Biochemist: What is the starting design, and how does it sit on its target?

Structural biologist: It is an antibody Fv, numbered sequentially along each chain, with no reliably predicted placement on the target, a DUF2769 domain-containing protein from Methanoculleus. All structures and outcomes here come from computation, not experiment.

Biochemist: The target sequence is: MEKFEEIMRNMQRISPEEREKILEEEGRKCICGECPVYNACAKNAHEGFFCAWGKSFVCITSEEEEKCICPDCPVMADWGMKHIYHCTRGEERAQWFDQQIRK

The starting Fv is: VH: EVQLVESGGGVVQPGGSLRLSCAASGFTIRSYPMHWVRQAPGKGLEWVSVIYRYANPTYYADSVKGRFSISRDDSKNSLYLQMNSLRTEDTALYYCAKEPEGDPFHPWPNGGAMDVWGQGTTVTVSS VL: QSVLTQPPSASGTPGQRVTISCSGSSSLIEDGYVNWYQQLPGTAPKLLIYSNDKRPSGVPDRFSGSKSGTSASLAISGLQSEDEADYYCAAEDDNRRVVFGGGTKLTVL

The predicted pose of the binder on its target:
């Protein structure tokens, strides 16, 4: 079982309060706002934590993609995430699901 | 307990080079954006450079871009500023500074705030 | 060219309320997060206000920050002689660069 899958299963077994605490701790490690593609639009919309909360609504698009820094993000390491460009392509769980459907 | 100590300042000639160091204690330097800020004698504060967490993106003031390089050594818990092609207008007291811990869900709510400063190290560029 | 503008000086008498203004572009102030620093003579700057109106632990509540449009303000109520210092506003521009205002020298008469 992949590390990410194991963690997601364990998150389902704990209380909503414990899940929120874990997400707060991980959110503090988030480096999305420091990424070169992160812009004033995303800042003003309070977007971030894209690997868990989903892609940018309208502020960051695929045309703005540059070299992704997600591989260097401690949140990716903590959760065993394998997908990148979360800000334009979706959160890890959604990209994992999309990959499964296309097969 | 949280402390920043700058070193490496001195007197150099125009066109020379100098490397500043900033030793951090009481926190892990890798986990916070780190800045260099300078202050010429009798003048105001001038931001110089930032290095961000983990991924180490760097940004510079236009006045130093291409001449200065910020870096971090996580194993020594230290921040560095390599200064090349120095000019007389680079003469200043150089501070290193740390950003505070951010909001867990809004990765940059602090707007480049700097909550901990060192006491500075003096750089003098004169012929 | 990103610039934050402050009056070069301000003054007040003990017990009074003094405000120091900081003006700039919409990206720096209106859409941004303004920070304020106090610098006592011969010392490193100290963060007084961050994120427009938040005080770090240990900063008295007589220091307050606000903003309206492209102008930010630092207010000091109950002015004390030890408040005599230089005060700087700062903000981050759209390019991850921090911009300091020119500073305001506050004199307590």
């Amino acid at each position: 079982m992949e590390k990410f899958e194991e963690i997601m299963r364990n998150m389902q077994r704990i209380s909503p309060e414990e899940r929120e605490k874990i997400l707060e701790e991980e959110g503090r490690k988030c480096i999305c706002g420091e990424c070169p593609v992160y812009n004033a639009c995303a800042k003003n919309a309070h977007e971030g934590f894209f690997c868990a909360w989903g892609k940018s609504f309208v502020c960051i698009t695929s045309e703005e993609e540059e070299k992704c820094i997600c591989p260097d993000c401690p949140v990716m390491a903590d959760w065993g995430m394998k997908h990148i460009y979360h800000c334009t392509r979706g959160e890890e769980r959604a990209q994992w699901f999309d990959q499964q459907i296309r097969k | 307990e949280v402390q920043l100590v700058e070193s490496g300042g001195g007197v150099v000639q125009p066109g020379g080079s100098l490397r500043l160091s900033c030793a951090a204690s009481g926190f892990t330097i890798r986990s916070y954006p780190m800045h260099w800020v300078r202050q010429a004698p009798g003048k105001g504060l001038e931001w110089v450079s930032v290095i961000y967490r983990y991924a180490n993106p760097t940004y510079y003031a236009d006045s130093v871009k291409g001449r200065f390089s910020i870096s971090r050594d996580d194993s020594k818990n230290s921040l560095y500023l390599q200064m090349n092609s120095l000019r007389t207008e680079d003469t200043a007291l150089y501070y290193c500074a740390k950003e505070p811990e951010g909001d867990p869900f809004h990765p940059w709510p602090n707007g480049g705030a700097m909550d901990v400063w060192g006491q500075g190290t003096t750089v003098t560029v004169s012929s | 060219q990103s610039v934050l503008t402050q009056p070069p000086s301000a003054s007040g008498t003990p017990g009074q309320r003094v405000t120091i203004s900081c003006s700039g572009s919409s990206s720096l102030i209106e859409d941004g997060y303004v920070n304020w620093y106090q610098q006592l003579p011969g010392t490193a700057p100290k963060l007084l206000i961050y994120s427009n109106d938040k005080r770090p632990s240990g900063v008295p509540d007589r220091f307050s920050g606000s903003k309206s449009g492209t102008s930010a303000s630092l207010a000091i109520s109950g002015l004390q002689s030890e408040d005599e210092a230089d005060y700087y506003c700062a903000a981050e521009d759209d390019n991850r660069r921090v911009v300091f205002g020119g500073g305001t020298k506050l004199t307590v008469l």

Let's mark binder residues VH or VL and leave the target's unmarked. What about VH F105L in CDR-H3 with VL E92V in CDR-L3?

Structural biologist: Neither original residue has an assignable partner. Predicted binding is weaker, and the placement stays too uncertain to say why.

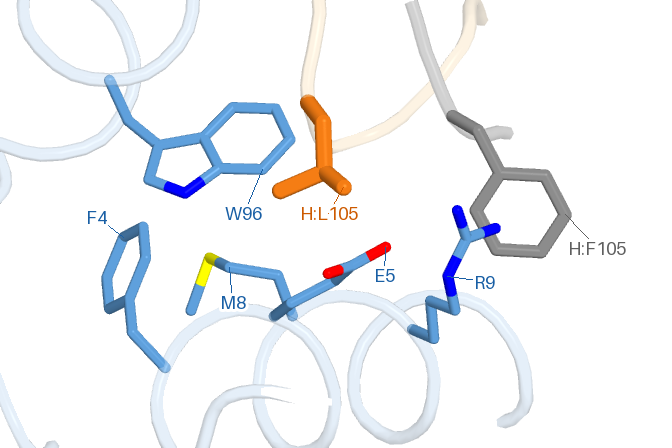
VH F105L near target Phe4, Met8 and Trp96, with the old binder laid onto the new pose; old side chains are gray, new ones orange and target residues blue. In every panel, a dashed line is a polar contact in that particular model; the discussion ignores those that don't recur across predictions.

Biochemist: And VH P109R, in CDR-H3?

Structural biologist: VH Pro109 has no known contacts either. The substitution scores far above the start, and this design becomes the parent sequence. A defined pose emerges, though VH Arg109 only grazes His46. Removing proline's backbone constraint may let the loop fit.

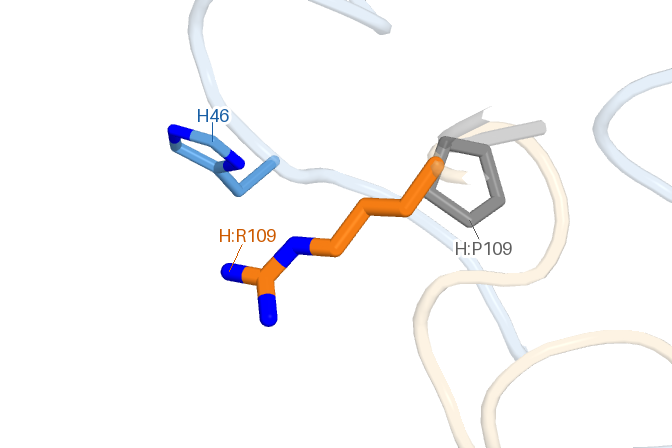
VH P109R beside target His46.

Biochemist: What of VH A55H with VH F105Y?

Structural biologist: VH Ala55, in CDR-H2, rests against Ile69 and Asp72, while VH Phe105 lies against Leu23, Glu24, Gly27, Phe49 and Trp53. The pair is strongly disfavored by the calculation. The pose becomes uncertain, and this design cannot apportion blame.

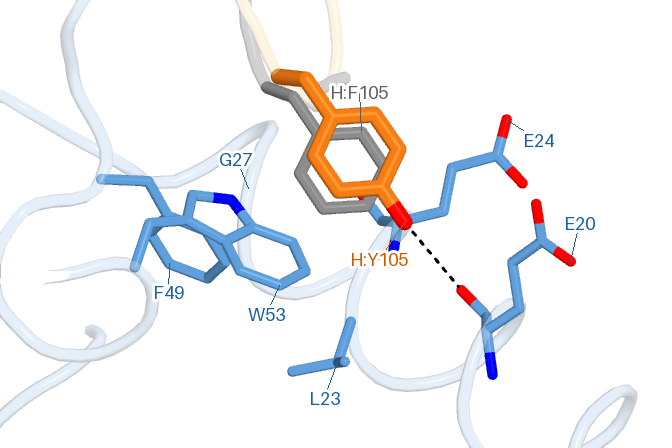
VH F105Y with target Leu23, Glu24, Phe49 and Trp53.

Biochemist: Suppose we combine VH Y54T, VH E101D and VL Y33E?

Structural biologist: VH Tyr54 contacts Pro74, VH Glu101 contacts Arg28, and VL Tyr33 brushes His46. This is expected to hurt. VH Thr54 moves to Ile69 and Asp72, which VH Ala55 loses, and VH Asp101 leaves Arg28. VL Glu33 skims Lys43. The shorter side chains may lack the necessary reach.

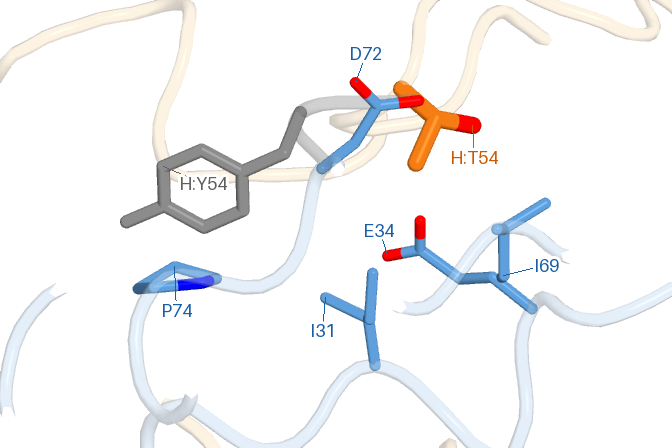
VH Y54T with target Ile69, Asp72 and Pro74.

Biochemist: And VH A55H alone?

Structural biologist: It replaces the methyl group against Ile69 and Asp72 with a ring. Predicted binding is much weaker. VH His55 adds contacts with Ile31 and Glu34, but VH Trp108 loses Lys43 and His46. The extra bulk probably shifts the whole binder.

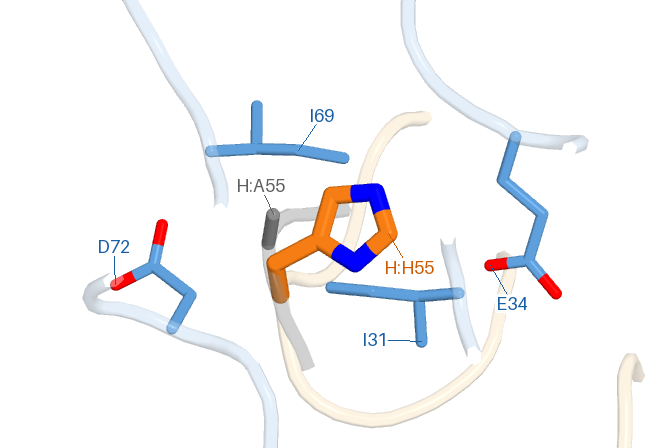
VH A55H with target Ile31, Glu34, Ile69 and Asp72.

Biochemist: How does VH Y54D fare?

Structural biologist: It removes the ring on Pro74, and is predicted to impair binding severely. No dependable pose remains. A carboxylate plausibly suits this spot poorly, with nonpolar Pro74 and acidic Asp72 nearby.

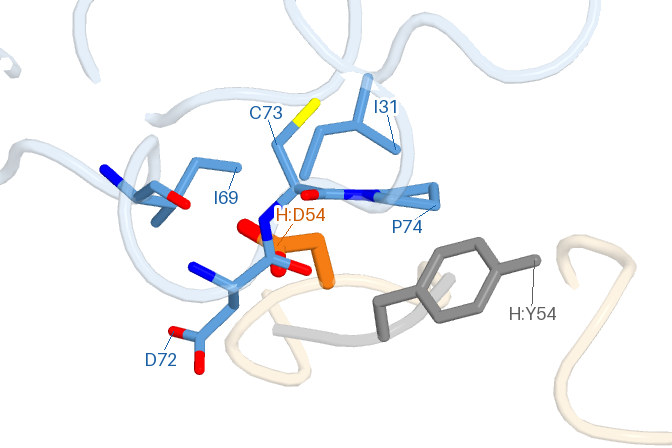
VH Y54D, laid onto the earlier pose, with target Ile31, Asp72 and Pro74.

Biochemist: What about VH A55H, P57Y and F105Y together?

Structural biologist: VH Ala55 and VH Phe105 start as before, and VH Pro57 lightly touches Glu34 and Ile69. The design scores below the parent sequence. VH His55 hydrogen-bonds to Glu34 and VH Tyr57 meets Pro36 and Ile69. VH Tyr105 bonds to Glu24 but leaves the hydrophobic patch, and VH Arg53 loses its hydrogen bonds to Arg28 and Glu34. The drop is smaller than without VH P57Y, so that substitution may partly compensate.

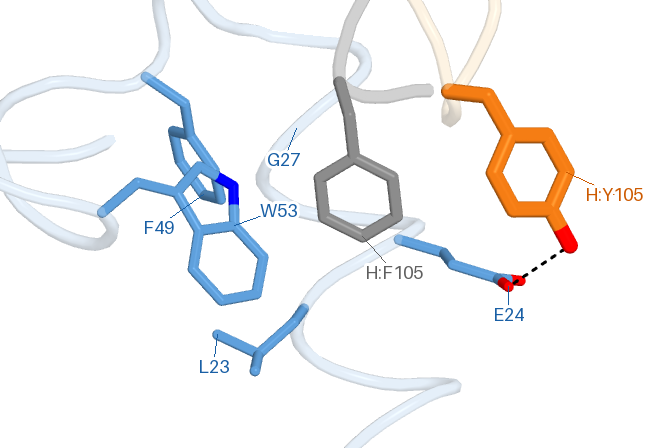
VH F105Y with target Leu23, Glu24, Gly27 and Trp53.

Biochemist: And VL R96W, in CDR-L3?

Structural biologist: VL Arg96 hydrogen-bonds to the backbone of Gly33, Cys35 and Tyr38, and leans on Tyr38. The substitution is expected to hurt badly, leaving the pose unresolved. Tryptophan presumably cannot replace the guanidinium group's spread of hydrogen-bond donors.

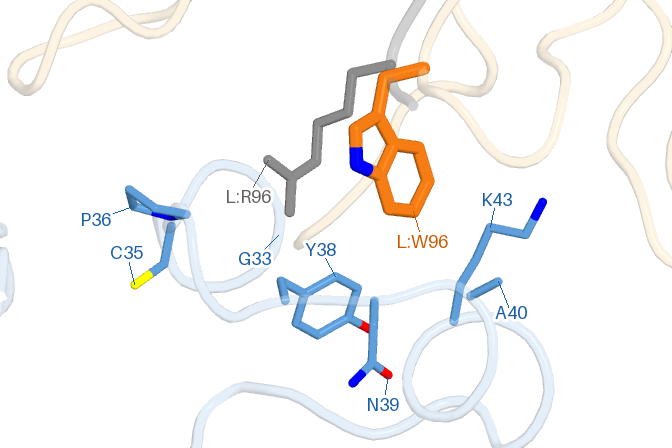
VL R96W with target Gly33, Cys35 and Tyr38.

Biochemist: What happens with VH Y52K, D103E and F105Y?

Structural biologist: VH Tyr52 lies against Glu34, VH Asp103 has no lasting partner, and VH Phe105 covers the Leu23, Phe49 and Trp53 patch. Predicted binding is stronger, and all three enter the parent sequence. VH Lys52 stays by Glu34, an opposite charge, and VH Glu103 just reaches Gly27 and Arg28. VH Tyr105 keeps the patch and hydrogen-bonds to the backbone of Glu24 and Gly27, while VH His106 gains a bond to the His46 backbone. Any of these could contribute.

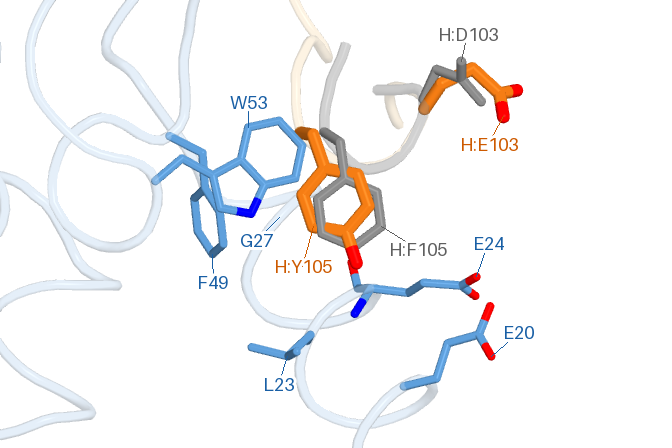
VH F105Y and D103E with target Leu23, Glu24, Gly27, Phe49 and Trp53.

Biochemist: And VH I29F with VH P57Y?

Structural biologist: VH Ile29, in CDR-H1, makes no steady contact, and VH Pro57 only grazes Glu34. The calculation favors the pair, so both join the parent sequence. VH Tyr57 spreads over Pro36 and Ile69, and VH Tyr54 gains Ile31. That nonpolar contact is a likely reason, though VH Phe29, still without a partner, could act indirectly.

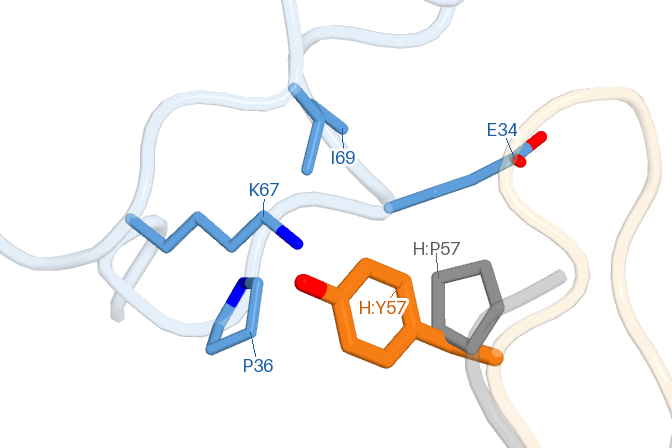
VH P57Y with target Glu34, Pro36 and Ile69.

Biochemist: How about VH Y54F, Y57T and G102T?

Structural biologist: VH Tyr54 covers Ile31 and Pro74, VH Tyr57 covers Pro36 and Ile69, and VH Gly102 skims Arg28. These are predicted to impair binding. VH Phe54 and VH Thr102 keep the old contacts, but VH Thr57 loses Ile69. Reduced coverage there is plausible as a cause, though not isolated.

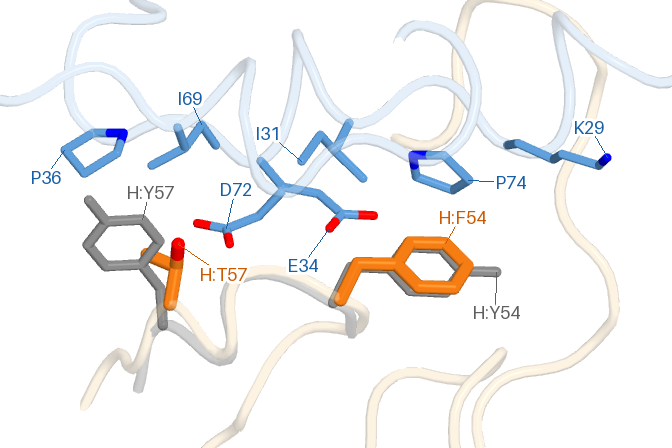
VH Y54F and Y57T with target Ile31, Pro36, Ile69 and Pro74.

Biochemist: And VH R53T with VH W108H?

Structural biologist: VH Arg53 bonds to the backbone of Arg28 and Cys30, touches Lys29 and forms a salt bridge with Glu34. VH Trp108 nestles against Cys30 through Gly33, Tyr38 and Gly48. The design scores far below the parent sequence. VH Thr53 bonds only to Glu34, and VH His108 retains just Gly33 and Tyr38. Both seem too small to span their sites.

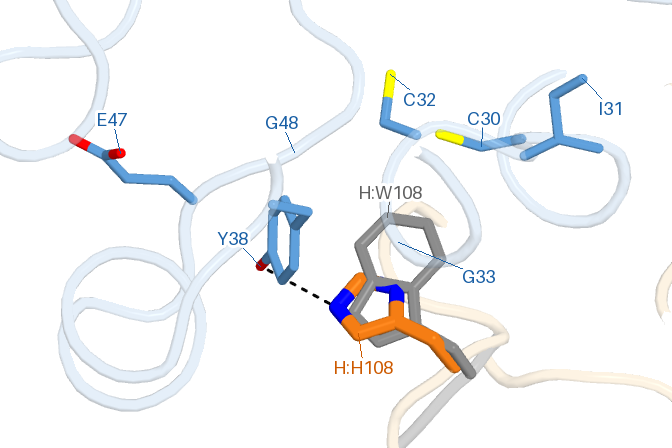
VH W108H with target Cys30, Ile31, Gly33, Tyr38 and Gly48.

Biochemist: What about VH R109I with VL S27D?

Structural biologist: VH Arg109 now touches and hydrogen-bonds to His46, and VL Ser27 brushes Lys43. Predicted binding is essentially unchanged, and the parent sequence stays. VH Ile109 contacts Lys43 and His46, VL Asp27 still grazes Lys43, and VL Tyr33 picks up a bond to His46. This suggests that losing proline matters more than gaining arginine.

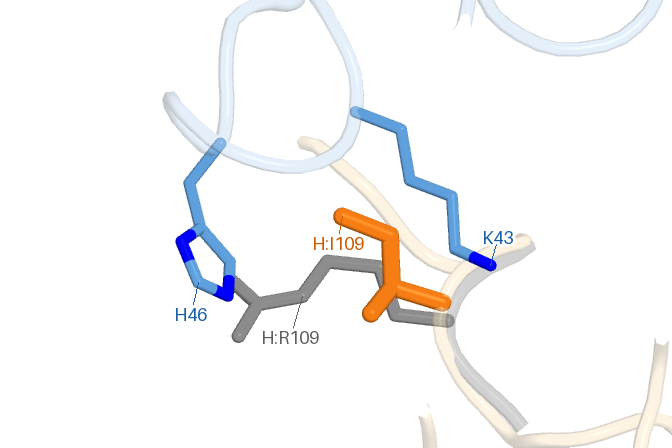
VH R109I with target Lys43 and His46.

Biochemist: And VH P104F with VH W108Y?

Structural biologist: VH Pro104 sits against Glu24 and Arg28, and VH Trp108 occupies its site between Cys30 and Gly48. Predicted binding is far weaker. VH Phe104 takes Leu23 and Glu24 from VH Tyr105, while VH Tyr108 touches only Tyr38 and Lys43. The neighboring rings may compete, and tyrosine may not fill the tryptophan's space.

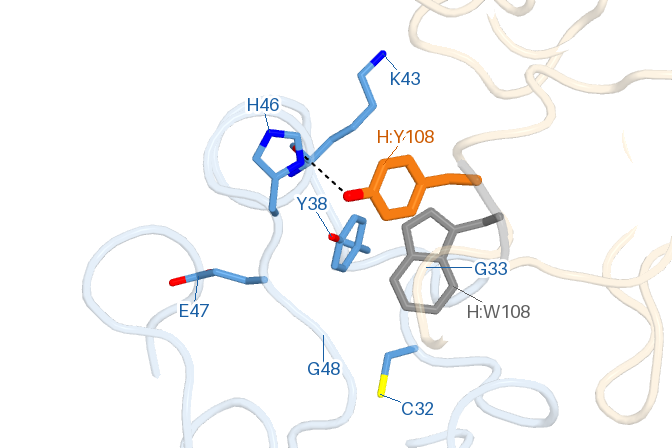
VH W108Y with target Cys32, Gly33, Tyr38 and Lys43.

Biochemist: What of VH Y54M, P107I and W108F?

Structural biologist: VH Tyr54 meets Ile31 and Pro74, VH Pro107 meets Arg28 and Cys30, and VH Trp108 lies along Cys30 through Gly33. The calculation heavily disfavors the combination, and gives no trustworthy pose. Altering three packing residues together may be too disruptive, but no contacts can confirm that.

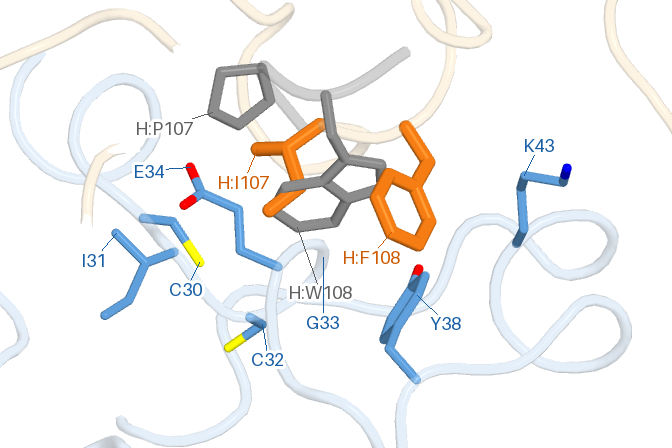
VH W108F and P107I with target Cys30, Ile31, Gly33 and Tyr38.

Biochemist: Which design is best overall?

Structural biologist: The one carrying VH I29F, Y52K, P57Y, D103E, F105Y and P109R, with VL unchanged. It scores far above the start and has a confidently predicted interface: VH: EVQLVESGGGVVQPGGSLRLSCAASGFTFRSYPMHWVRQAPGKGLEWVSVIKRYANYTYYADSVKGRFSISRDDSKNSLYLQMNSLRTEDTALYYCAKEPEGEPYHPWRNGGAMDVWGQGTTVTVSS VL: QSVLTQPPSASGTPGQRVTISCSGSSSLIEDGYVNWYQQLPGTAPKLLIYSNDKRPSGVPDRFSGSKSGTSASLAISGLQSEDEADYYCAAEDDNRRVVFGGGTKLTVL

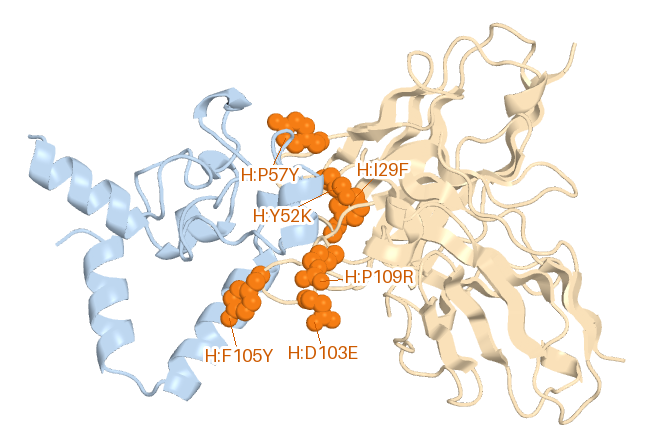
The final complex, with the target pale blue, the binder pale orange and side chains differing from the start as orange spheres.

Biochemist: So what does this target want from a binder?

Structural biologist: The predictions favor aromatic rings on its nonpolar patches: VH Tyr105 on Leu23, Phe49 and Trp53, VH Trp108 between Cys30 and Gly48, VH Tyr54 on Ile31 and Pro74, and VH Tyr57 on Pro36 and Ile69. They favor arginines at VH 53 and VL 96 to bond with exposed backbone, and positive charge near Glu34. VH 55 does best small, while VH 109 appears to accept arginine or isoleucine in place of proline.

The predictions argue against histidine at VH 55, aspartate at VH 54 and tryptophan at VL 96, each tested alone. Smaller rings at VH 108 and phenylalanine at VH 104 also look worth avoiding, although that evidence comes only from combined substitutions.